Engineer: The target is the protein with UniProt accession B1L550. Its sequence is: MRLPEELLERARDIHSEAPSHRIKLDRVGSFGLKVPVEFKGFLLLAEADVWVSLPEGRRGVDLSRQVEAIYELSNPPKDPFSLCREAAISLLEKLNYADSSGVSIRFDAPLQDGESLKYYGVEISSIASDEIINKIRVEILGMTACPCTAELIRAYKSSEIAATHTQRSLGILEVSTKAEHPDPDKLASIIERAMSSPLRTYTKRPDEGGLVIRSLSNARLAEDVVREMIHLFLEEFGHLPEDTHILAAVRSMESVHMHDIYAERSFSLDEIRKEISSH

The starting minibinder is: DKVEIRFEGDDPWAFRWALEFMREMAKYYGAEVEYRIEGDRLTIKITGLPERIRRWLAYLAEFLAERFGVEVEYTIEDEE

Analyst: None of these binders has been made or tested, so every structure and binding effect is a prediction.

Engineer: Would you expect D40N/V70I to loosen the binder's hold on the target?

Analyst: No, the predicted hold stays equally poor. These loop replacements remove a negative charge and enlarge a hydrophobic side chain, but neither the candidate nor the starting binder finds a reliable position on the target. The start remains the template.

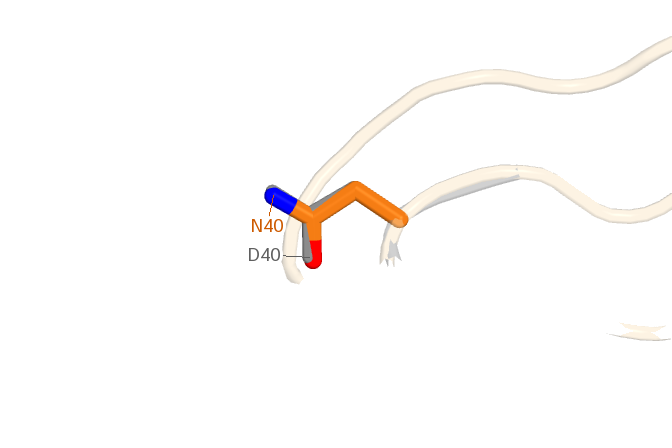
D40N, with the old binder overlaid on the new pose, shows the old side chain in gray and the new in orange, with no target residue near enough to appear in blue. Each close-up shows one of several predicted models, with close polar atoms joined by dashes; the text follows the consensus of the predictions, so the two can differ.

Engineer: In what direction, if any, would E24Q/W56H move binding?

Analyst: Neither way; predicted binding remains just as poor. Glutamine removes a charge from the binder's first helix, and histidine shrinks a ring on its second. No dependable binding mode emerges, so the template stays.

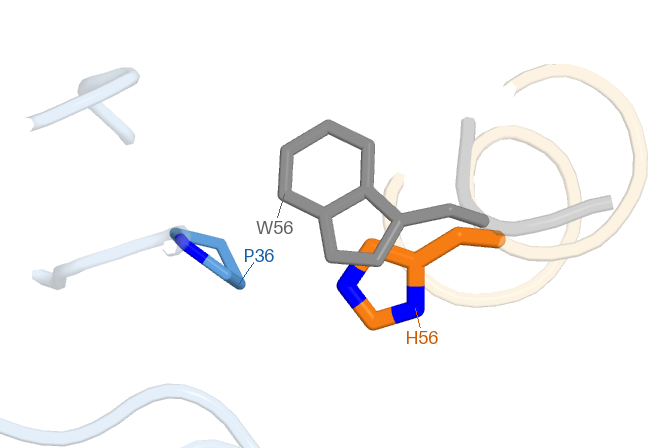
W56H is shown with target P36, the old binder overlaid on the new pose.

Engineer: How does binding fare with E24Y/F63Y?

Analyst: It is predicted to improve greatly, and this candidate becomes the template. The previously unsettled binder now has a defined position. On its first helix, Y24 lies against target L33 and K34 and hydrogen bonds to the target's K34 backbone and Y71. On its second, Y63 rests on target loop residues P76 and P77 and hydrogen bonds to target E38.

Tyrosine plausibly suits both sites because it pairs a ring, which glutamate lacks, with a hydroxyl, which phenylalanine lacks. The replacements arrive together, so neither earns the credit alone.

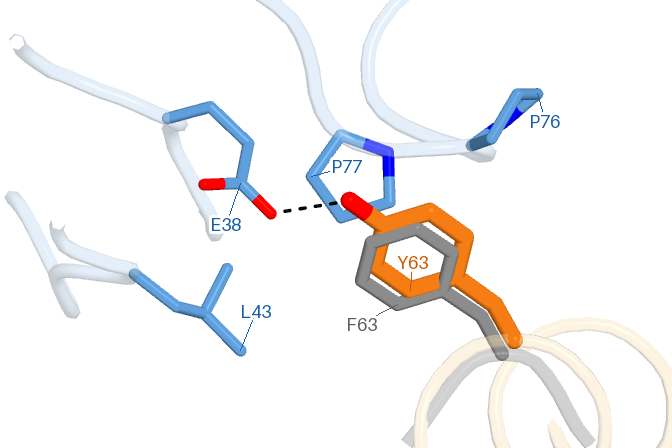
F63Y is shown with target E38, L43, P76 and P77.

Engineer: Rate I37L/Y59R/T75R: helps, hurts, or neutral?

Analyst: About neutral in the predictions, so the template stays. Binder strand positions 37 and 75 make no lasting target contact before or after. On the second helix, Y59 lies against target N75 and P76, whereas arginine only grazes N75. Binder W17 and E20 also lose contact with target L45, and binder Y24 with target L33, at little apparent cost.

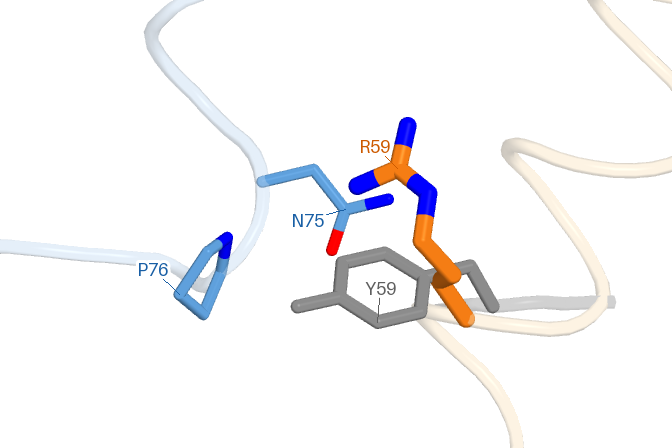
Y59R is shown with target N75 and P76.

Engineer: Would W56T hurt how the binder sticks to the target?

Analyst: Yes, it's predicted to hurt badly. W56, on the binder's second helix, nestles against target Y71 and N75. It hydrogen bonds to the Y71 backbone, while its own backbone bonds to N75. With threonine, the binder has no reliable placement at all. The broad indole ring probably supplies a surface and a reach that small threonine cannot match. The template keeps W56.

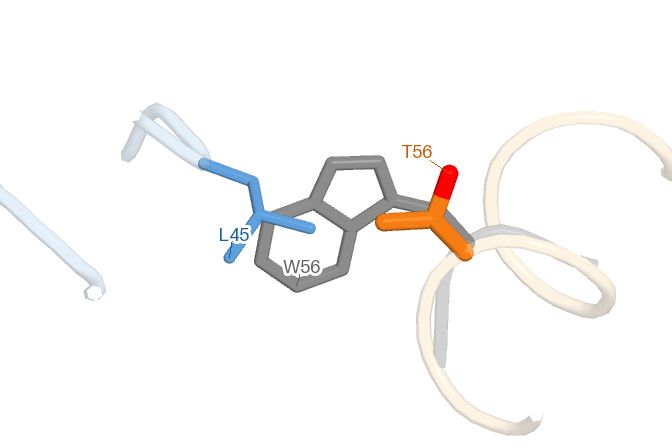
W56T is shown with target L45, the old binder overlaid on the new pose.

Engineer: Would you expect M25L/T47E/L60F to loosen the hold?

Analyst: Yes, the predicted hold probably loosens, so the template stays. On the first helix, L25 touches target Y71 as methionine does, while strand position 47 stays out of steady contact. On the second helix, F60 keeps leucine's contacts with target N75 and P77 and adds P36.

Binder Y24 trades its hydrogen bond to target Y71 for one to the target's G32 backbone, and binder Y63 leaves target P76. Meanwhile, binder F21 meets target Y71, and binder R52 pairs with target E72. No single replacement can be blamed.

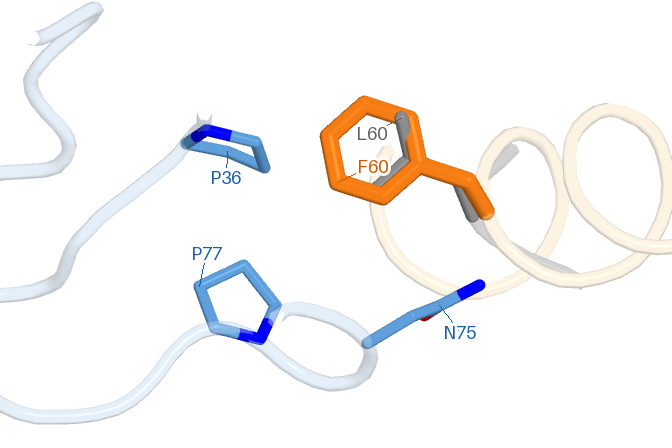
L60F is shown with target P36, N75 and P77.

Engineer: In what direction, if any, would D1S/Y59R move binding?

Analyst: Predicted binding stays roughly put, and the template is unchanged. Position 1, on the binder's first strand, has no steady target contact either way. R59 again gives up tyrosine's fit against target N75 and P76 for a light touch on N75. Binder W17 slips off target L45, and binder Y24 and Y28 off target L33. The ring at 59 appears dispensable.

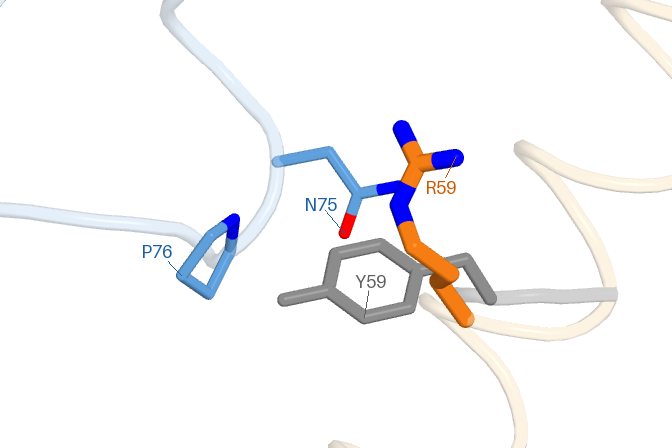
Y59R is shown beside target N75 and P76.

Engineer: Does binding survive L60F alone intact?

Analyst: Yes, it is predicted to be about the same. The larger ring again reaches target P36 as well as N75 and P77, and binder Y63 picks up target L43. The extra hydrophobic contact brings no clear gain, so the template stays.

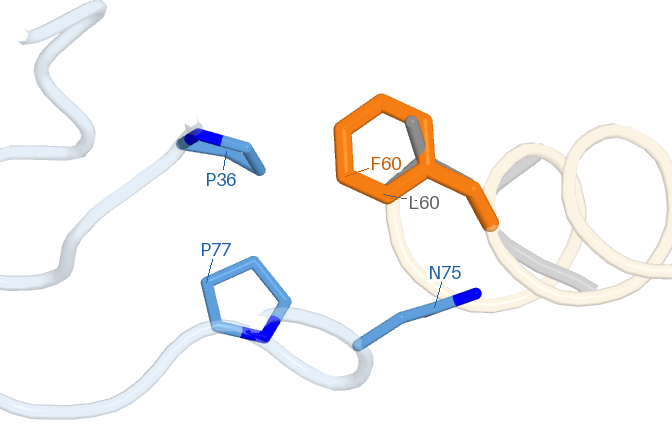
L60F is shown beside target P36, N75 and P77.

Engineer: Rate L60F/V70I: helps, hurts, or neutral?

Analyst: It helps slightly in the predictions, and this candidate becomes the template. As before, binder F60 adds target P36 and binder Y63 adds target L43. Comparison with L60F alone suggests that V70I tips the balance. However, neither valine nor isoleucine at that loop position steadily touches the target, so the contacts don't explain the difference.

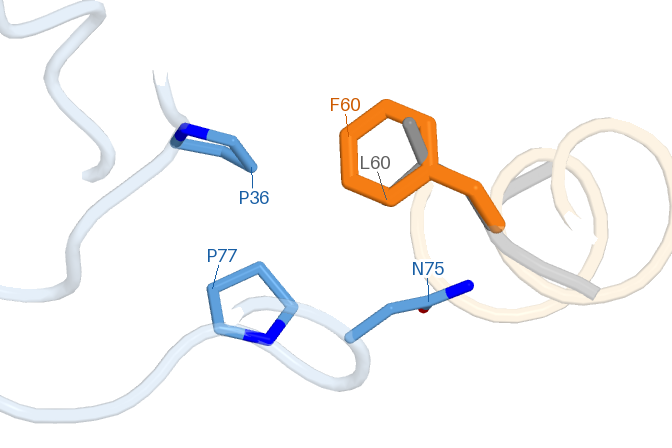
L60F appears with target P36, N75 and P77.

Engineer: Would W13Y/I37L/E79K hurt how the binder sticks?

Analyst: No, it is predicted to have no real effect. Either ring at position 13, on the first helix, only brushes target L43. Binder strand position 37 and loop position 79 remain without lasting contacts. A hydrogen bond from binder G48's backbone to target R2 appears, as does a salt bridge from binder R52 to target E72, without evident benefit. The template stays.

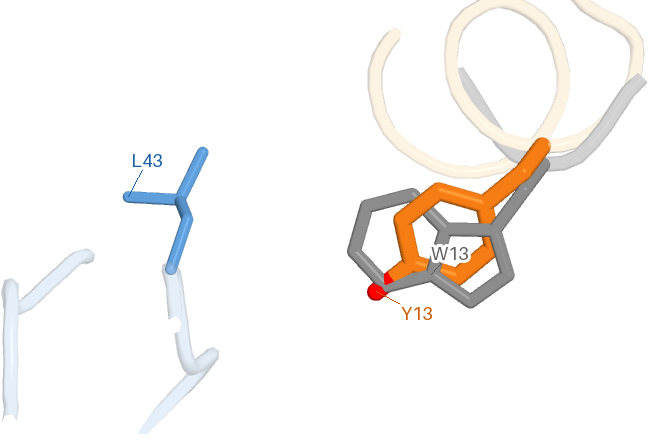
W13Y is shown with target L43.

Engineer: Would you expect R52P to loosen the hold?

Analyst: Yes, the predicted hold loosens slightly. R52, on the binder's second helix, lies against target E68 and forms a salt bridge with it. Proline makes no steady contact, and binder Y63 also loses target L43. The missing charge pair may explain the dip, though proline can also disturb a helix. The template keeps R52.

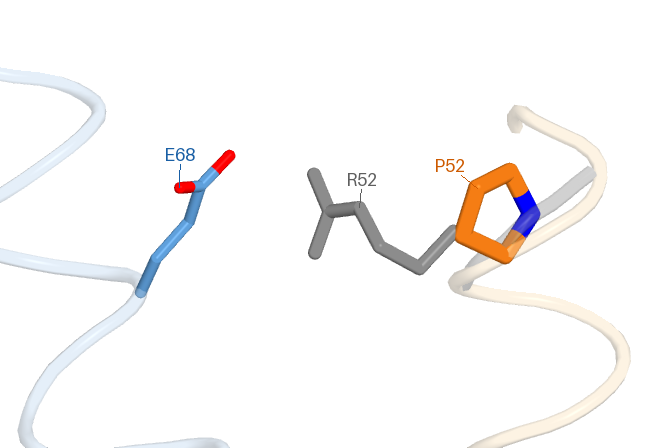
R52P is shown with target E68.

Engineer: In what direction, if any, would W13Y/M25L move binding?

Analyst: In no clear direction, by the predictions, so the template stays. Binder position 13 still skims target L43, and leucine at 25 preserves methionine's contact with target Y71. Binder Y24 loses its hydrogen bond to Y71, and binder Y63 no longer presses against target E38 and L43. Gains may offset this: binder D1 and R52 form salt bridges with target R2 and E72, respectively, and binder R67 reaches target L43.

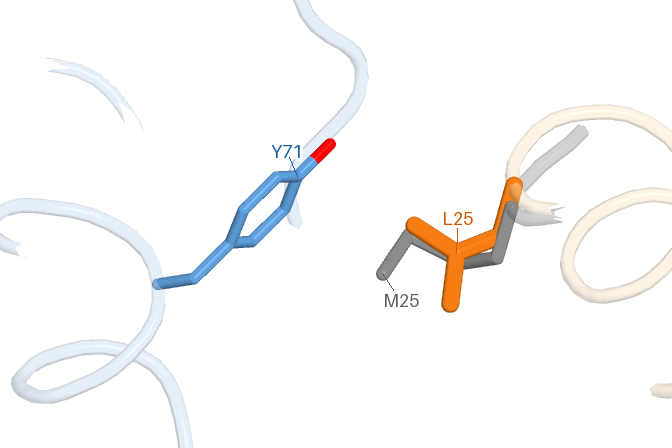
M25L is shown with target Y71.

Engineer: Does binding survive T47E/Y59R intact?

Analyst: Yes, and it is predicted to improve slightly, making this candidate the template. Binder strand position 47 has no lasting target contact as threonine or glutamate. R59 merely grazes target N75, where tyrosine covers both N75 and P76. These contacts don't explain the gain, and neither replacement appears alone in any candidate.

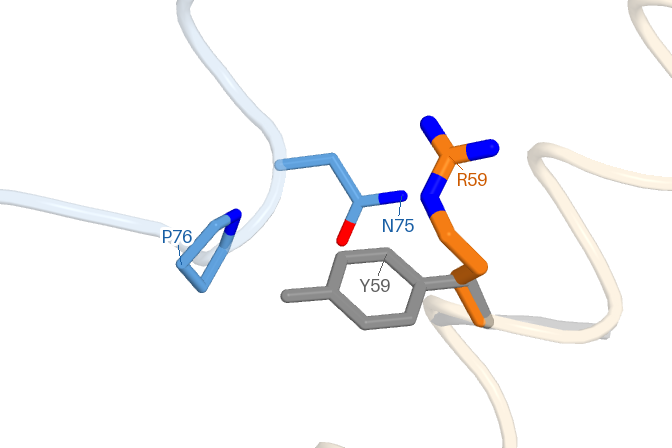
Y59R appears with target N75 and P76.

Engineer: Rate M25F: helps, hurts, or neutral?

Analyst: Roughly neutral for predicted binding, so the template keeps M25. Phenylalanine on the first helix rests against target Y71 as methionine does, but its bulk may unsettle nearby contacts. Binder Y24 loses its hydrogen bond to Y71, binder W56 its close fit against that residue, and binder R52 its salt bridge with target E68.

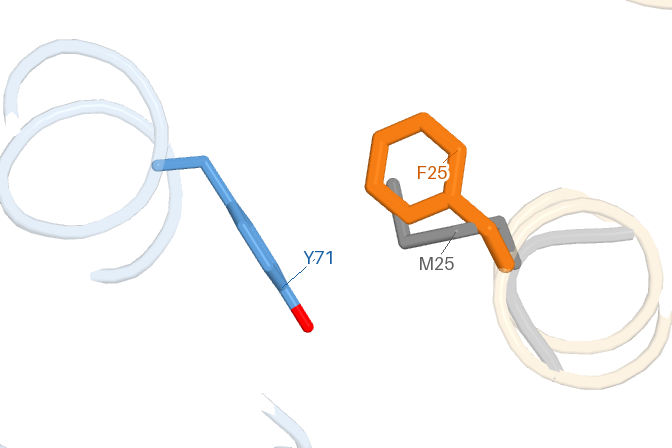
M25F is shown with target Y71.

Engineer: Which design is best overall?

Analyst: The one carrying E24Y/T47E/Y59R/L60F/F63Y/V70I. It is predicted to bind far better than the start, with moderate confidence in its interface. Its sequence is: DKVEIRFEGDDPWAFRWALEFMRYMAKYYGAEVEYRIEGDRLTIKIEGLPERIRRWLARFAEYLAERFGIEVEYTIEDEE

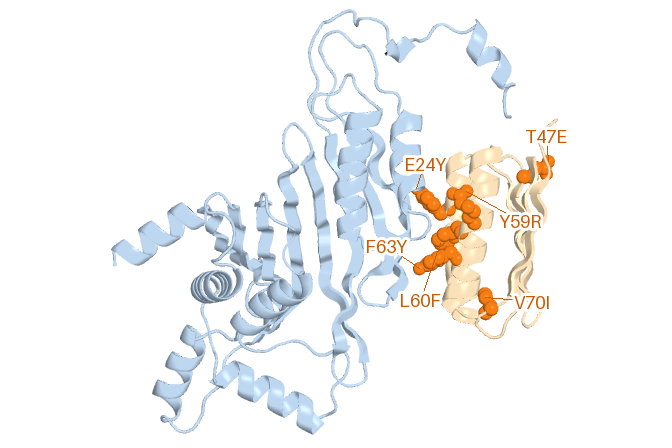
The whole final complex shows the target in pale blue and the binder in pale orange, with side chains that differ from the start as orange spheres.

Engineer: What does this target want from a binder?

Analyst: The predictions favor two helices bearing aromatic side chains that can also hydrogen bond. Binder Y24 engages target L33, K34 and Y71, binder W56 engages target Y71 and N75, and binder Y63 spans target E38, L43, P76 and P77. Around them, binder W17, F21, Y28, F60 and F68 cover the target's hydrophobic strand residues L33, P36, L43 and L45. Positive charges at binder R52 and R67 meet target E68 and E38, respectively.

Binder position 25 appears to accept several hydrophobic side chains, and 59 needs no ring. The predictions argue against shrinking W56 to threonine and, more mildly, against proline at 52. They favor preserving the aromatic, hydrogen-bonding center of the interface, since extra contacts around it do not reliably improve predicted binding.